Fitting a helical minibinder to a plant cupin domain

How can a helical binder grip a surface built mostly from strands, where flat aromatic rings lie among acidic and basic side chains? It has to cover the rings while giving nearby polar groups suitable partners. The target here is a seed plant (S)-ureidoglycine aminohydrolase cupin domain-containing protein, and the binder has 79 residues. All structures and effects described are computed, and none has been confirmed by experiment.

Target sequence: MASMFMAPTFSLLSVNRSSSGCRKPDCTPRQYHAITMRIEKPLEELYNVRVERQVSPKRLEELGVSRWSIWKTGKSRLPWDWHVDQLVYIEEGEVRVVPDGSKKYMQFVAGDLVRYPKWFEADLFFNGPYQERYRFRAYGDD

Starting binder: QKKRKRRIMRALYKMVLEAMEENDELSDEEREQVDQVLQLLQKLYAYASVSVIEEFYESAEGLSISELQDILEKALASQ

Predicted structure:
Amino acid sequence: MASMFMAPTFSLLSVNRSSSGCRKPDCTPRQYHAITMRIEKPLEELYNVRVERQVSPKRLEELGVSRWSIWKTGKSRLPWDWHVDQLVYIEEGEVRVVPDGSKKYMQFVAGDLVRYPKWFEADLFFNGPYQERYRFRAYGDD
Amino acid sequence: QKKRKRRIMRALYKMVLEAMEENDELSDEEREQVDQVLQLLQKLYAYASVSVIEEFYESAEGLSISELQDILEKALASQ
Repeated sequence: MASMFMAPTFSLLSVNRSSSGCRKPDCTPRQYHAITMRIEKPLEELYNVRVERQVSPKRLEELGVSRWSIWKTGKSRLPWDWHVDQLVYIEEGEVRVVPDGSKKYMQFVAGDLVRYPKWFEADLFFNGPYQERYRFRAYGDD
Repeated sequence: QKKRKRRIMRALYKMVLEAMEENDELSDEEREQVDQVLQLLQKLYAYASVSVIEEFYESAEGLSISELQDILEKALASQ
């Protein structure tokens, strides 16, 4: 690829990006910026996990969350495979969600409303007492 | 093993969801019960081995939603 495989924008590594970024004068600030923006999609967007952070009481009332079922767990690691869309409102604790095939995680905390899509597969990590309210979107629901 | 486990779980979910579709409208209580069964199925996937899930699947055919909830709760209690 000596020819036109110039896309080694990454081979801008010929520019010294060794362990200390300051050692080499910046030679590619614009490309670094562009590359970073290109890679920096939120994990939630990549896996179609929707979150509303710190949901207002008005929003919760509109959804009827007080009538949703409750689920609790302690510190644990659980594999999860959604066969139906699930809405989750977290009342206590936090969850870290590692999608299958990813080395990164999403994190959701008390006050967050999360929608996990059908066919999403992940490991869920709970680092303490955790309580949520949930409702599955059955077939045919919007 | 994981693929087989997922395939059986999909069949279990399908059974529950098809029963819901056969009922044009669910009361609030019936919807809550279905939600609880769906959550128990996720717990079965999370906690149980494939052999336990296979055995459960064989025993689940023809059960009502209430009967299914009962055996799910018993199966998970032994985990």

Mutations are always in the binder. Each variant is compared with its parent, the best design up to that point.

What does Y13M/E21L do to the binder's first helix?

Prediction: The variant ranks lower. In the parent, Tyr13 rests against target His83 and Val84, while Glu21 only grazes target Tyr139. The variant cannot be placed reliably, and this pair does not show which mutation is responsible.

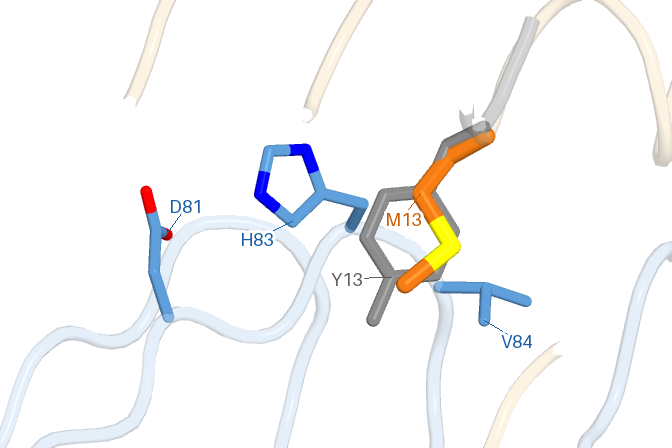
Y13M near target Asp81, His83 and Val84, with the old side chain gray, the new one orange and target residues blue. Here and below, any dashes link polar atoms that lie close in one sampled model; the text follows the consensus of the predictions, so the two can differ.

What happens with Y13M alone?

Prediction: Again the modelled interaction gets weaker, with no dependable binding geometry. A flexible methionine probably cannot match the broad ring that tyrosine offers target His83 and Val84. The starting design remains the parent.

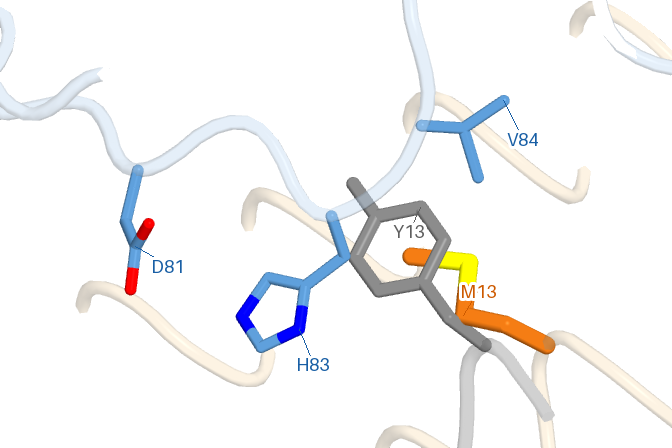
Y13M beside target Asp81, His83 and Val84.

How does R10K/Q36E fare?

Prediction: Predicted affinity rises sharply, and this variant becomes the parent. Lys10 lies against target Trp119 as arginine did, and Glu36, like glutamine, only brushes target Ser69 and Tyr134. Binder Arg31 loses its salt bridge to target Asp141. These contacts do not explain the gain or divide the credit.

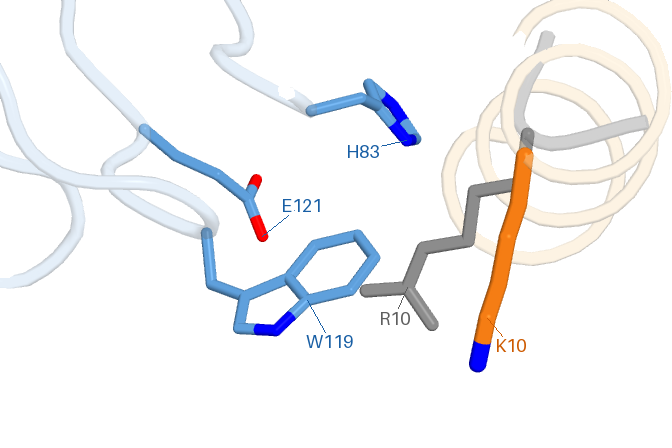
R10K with target His83, Trp119 and Glu121.

What about L38I/Y45F, in the second helix?

Prediction: This pair ranks far lower. The parent sets Leu38 against target Phe136, and Tyr45 along target Pro79, Trp80 and Asp81. The variant has no trustworthy placement. Isoleucine's different branching, the missing tyrosine hydroxyl or both could be at fault.

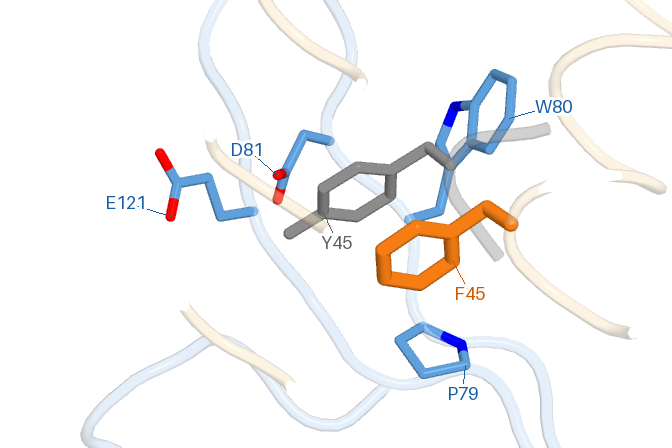
Y45F near target Pro79, Trp80, Asp81 and Glu121.

What follows from L26A/A46G?

Prediction: Predicted binding is much weaker. Binder position 26, in a loop, has no lasting target contact with either side chain. Ala46 nestles against target Pro79 and Trp80, whereas glycine scarcely reaches Pro79. Losing that methyl may loosen both the interface and the helix, though L26A could also disturb the fold.

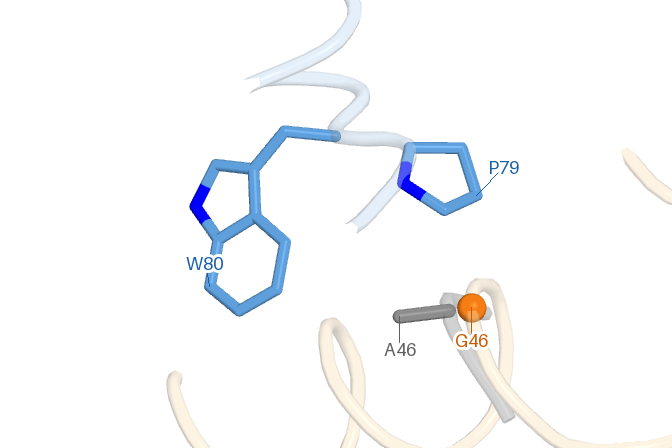
A46G next to target Pro79 and Trp80.

What is the effect of E32Q?

Prediction: The modelled interaction gets much weaker. Glu32 only skims target Ser69, while Gln32 forms a hydrogen bond to the backbone of target Arg67. Elsewhere, binder Gln39 gains contact with target Trp80, but binder Arg6 loses packing against target Asp81 and Glu121, and binder Tyr45 leaves target Pro79. A small shift of the whole binder may outweigh the new bond.

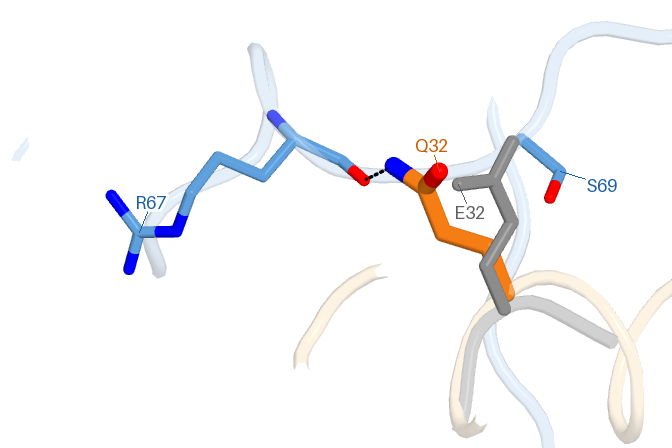
E32Q with target Arg67 and Ser69.

How does K2L/D35S compare?

Prediction: Predicted affinity falls steeply, and the binder's position becomes uncertain. In the parent, Lys2 forms salt bridges with target Asp100 and Glu121, which leucine cannot make. Asp35 sits against target Arg135, Phe136 and Tyr139, hydrogen bonding to the Phe136 backbone and to Tyr139. Either substitution could be costly.

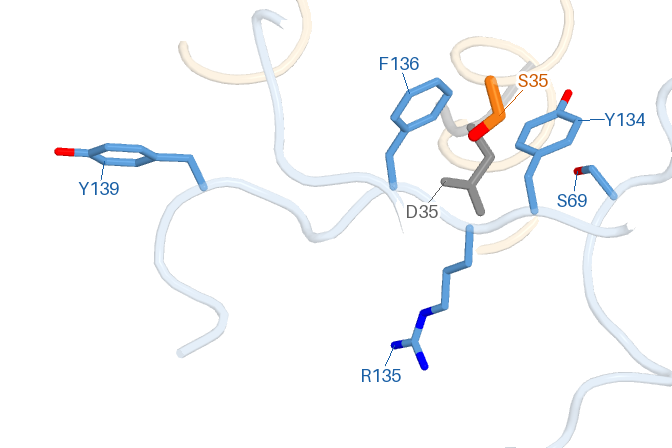
D35S among target Ser69, Tyr134, Arg135, Phe136 and Tyr139.

What does D35A do?

Prediction: It ranks far lower, with no reliable placement. Alanine's side chain cannot hydrogen bond to the target's Phe136 backbone or Tyr139, and it carries no charge to complement target Arg135. The aspartate appears to anchor this part of the second helix.

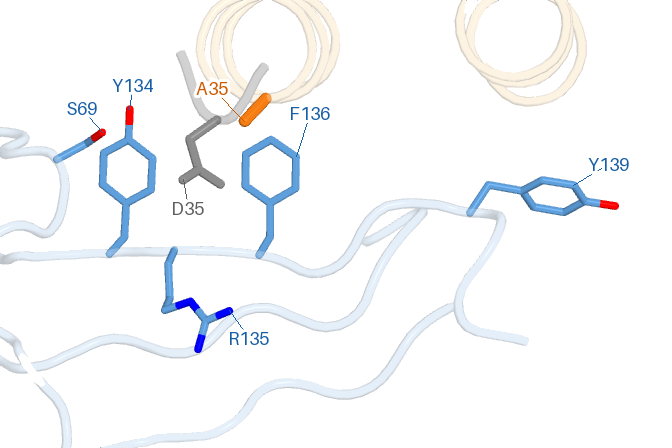
D35A facing target Ser69, Tyr134, Arg135, Phe136 and Tyr139.

Where does Y45M leave the design?

Prediction: Predicted binding is far weaker. Tyrosine spans target Pro79, Trp80 and Asp81, but methionine keeps only Asp81. Binder Ala46 also loses target Trp80 and binder Arg6 loses packing on target Asp81, although binder Lys43 gains Trp80. The narrower side chain seems unable to cover this stretch.

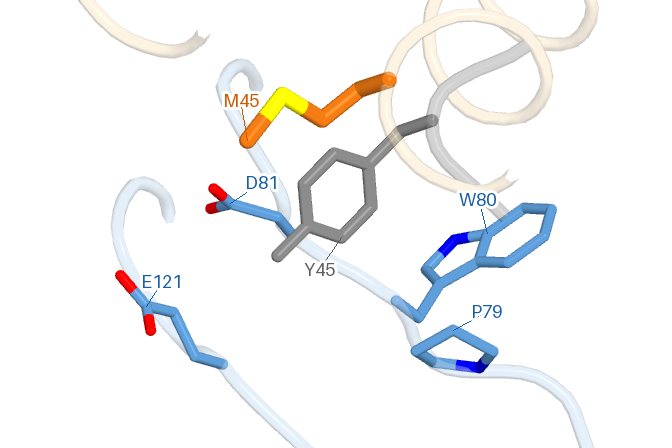
Y45M alongside target Pro79, Trp80, Asp81 and Glu121.

What comes of L38Y?

Prediction: The modelled interaction weakens greatly. Leu38 makes a nonpolar contact with target Phe136, and with tyrosine no convincing complex emerges. The larger ring and its polar tip may not fit the space leucine fills.

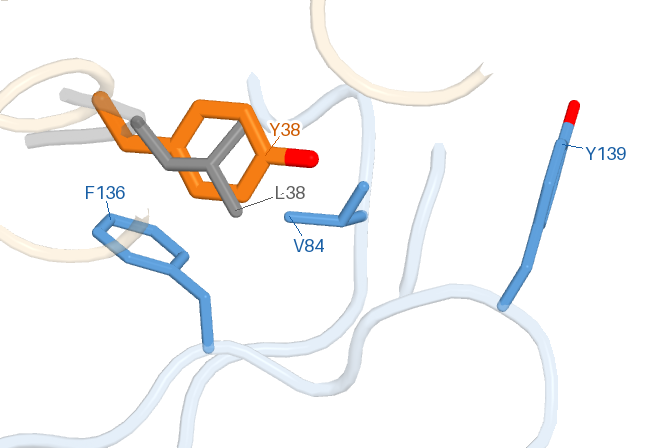
L38Y near target Val84, Phe136 and Tyr139.

How does D28E perform?

Prediction: Predicted affinity rises, and D28E joins the parent. Asp28 has no consistent partner on the target, whereas Glu28 forms a salt bridge with target Arg135. The extra methylene probably brings the same charge within reach. Binder Ala46 also gains contact with target Leu78.

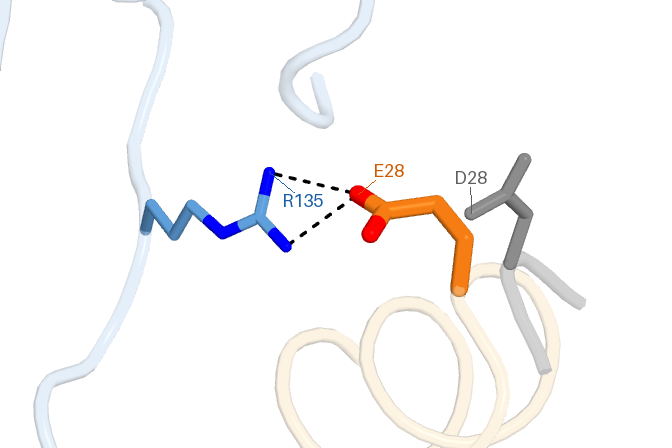
D28E with target Arg135.

What happens when K10R restores the original residue?

Prediction: The variant ranks lower. Both side chains lie against target His83 and Trp119, so the contacts offer no clear reason. The result does isolate a preference for lysine in this parent, suggesting that R10K contributed to the earlier gain.

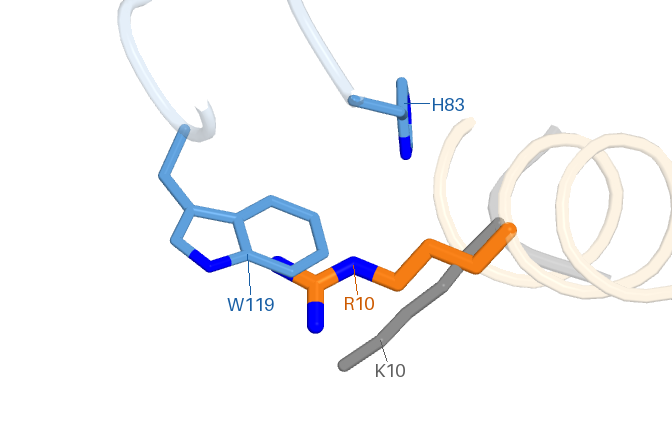
K10R beside target His83 and Trp119.

What does D35S do on its own?

Prediction: Predicted binding is much weaker, and the complex is no longer well defined. Here Asp35 contacts target Arg135 and Phe136 and hydrogen bonds to the latter's backbone. Serine is polar but, like alanine, short and uncharged, so aspartate's reach and charge probably matter.

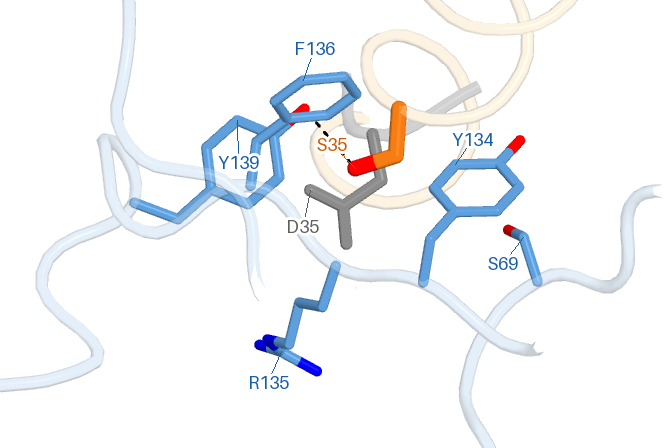
D35S with target Ser69, Tyr134, Arg135, Phe136 and Tyr139.

How does the charge reversal K43E turn out?

Prediction: The modelled interaction gets stronger, and the mutation is carried forward. Lys43 simply leans on target Trp71, while Glu43 hydrogen bonds to it, plausibly through the indole NH, for which lysine offers no acceptor. Binder Gln39 also settles against Trp71.

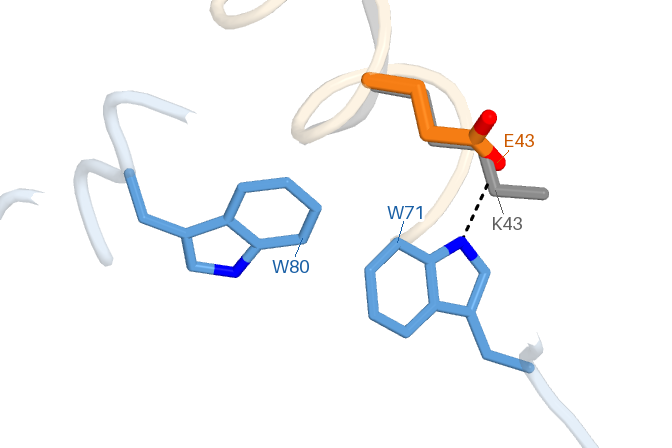
K43E near target Trp71 and Trp80.

What does E32Q do in this parent?

Prediction: The ranking is essentially unchanged, so the parent stays. Glu32 grazes target Arg67 and Ser69. Gln32 hydrogen bonds to Ser69, and binder Glu36 moves against that serine too. The same mutation was very costly earlier, so its effect seems to depend on the rest of the binder. In neither case does an added hydrogen bond improve the ranking.

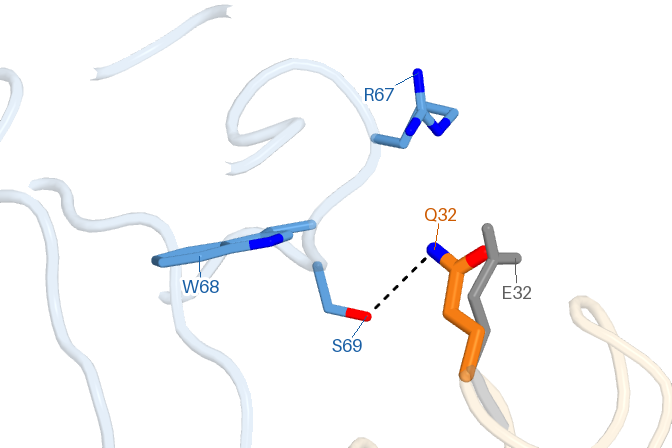
E32Q beside target Arg67, Trp68 and Ser69.

What is the result of M20W/Y45L?

Prediction: Predicted affinity falls. Trp20 reaches target Ala138, where Met20 has no stable contact. Leu45 keeps target Trp80 and Asp81 but loses Pro79, and binder Tyr13 loses target Val84. Binder Arg6 gains a salt bridge to target Asp100, and binder Gln42 a hydrogen bond to the target's Asp81 backbone. The lost Pro79 contact echoes Y45M, but neither mutation is tested alone.

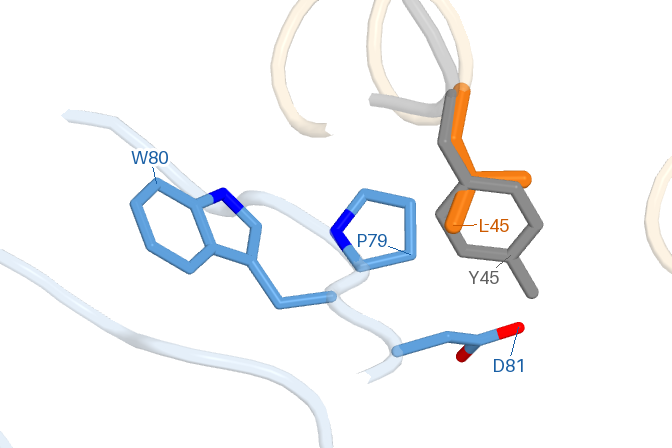
Y45L with target Pro79, Trp80 and Asp81.

How does R6K/L38I rank?

Prediction: It ranks far lower. Arg6 lies against target Asp81 and Glu121 and forms salt bridges with both, while Lys6 keeps only the bridge to Glu121. Ile38 still meets target Phe136. Binder Gln42 gains a hydrogen bond to target Trp80, and binder Tyr13 loses target Val84. Arginine's broad charged group may be better at joining two acids, but L38I could share the blame.

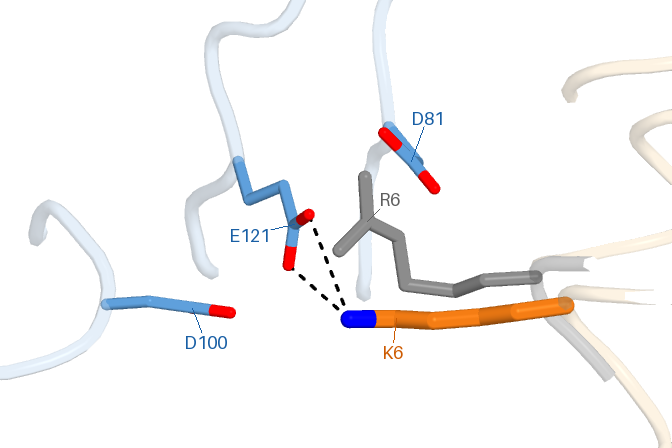
R6K near target Asp81, Asp100 and Glu121.

The best design overall carries R10K/D28E/Q36E/K43E. It ranks far above the starting binder, and its interface is predicted with confidence.

Final binder: QKKRKRRIMKALYKMVLEAMEENDELSEEEREQVDEVLQLLQELYAYASVSVIEEFYESAEGLSISELQDILEKALASQ

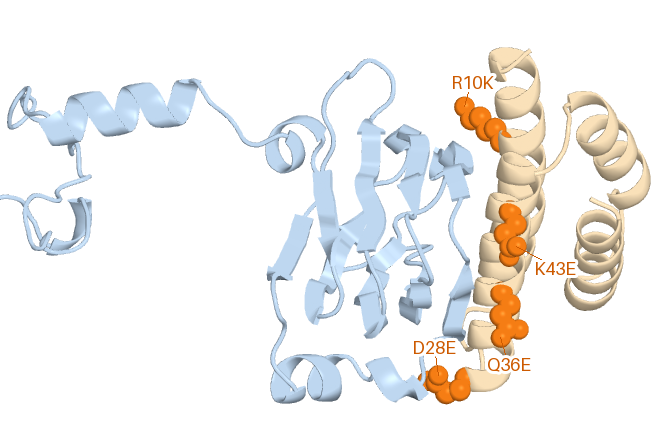
The final complex, with the target pale blue, the binder pale orange and side chains that differ from the start as orange spheres.

What, then, does this target want from a binder?

On the first helix, the predictions favor lysine at position 10 against target His83 and Trp119, and tyrosine at 13 against target His83 and Val84. Binder Lys2 and Arg6 pair with the target's acidic patch of Asp81, Asp100 and Glu121, although neither is tested alone.

On the second helix, they favor acids in specific places: Glu28 reaching target Arg135, Asp35 at the target's Phe136 backbone, and Glu43 bonding to target Trp71. Binder Glu36 bonds to target Ser69, but its separate value is unknown. The best design packs Leu38 against target Phe136, Tyr45 across target Pro79, Trp80 and Asp81, and Ala46 against target Leu78 and Trp80.

The predictions argue against shortening and neutralizing binder Asp35, replacing either interface tyrosine at 13 or 45 with methionine, and putting tyrosine at 38. Isoleucine at 38 and glycine at 46 are suspect, though seen only in pairs. A new contact is not enough by itself, and is best judged alongside what the rest of the interface loses.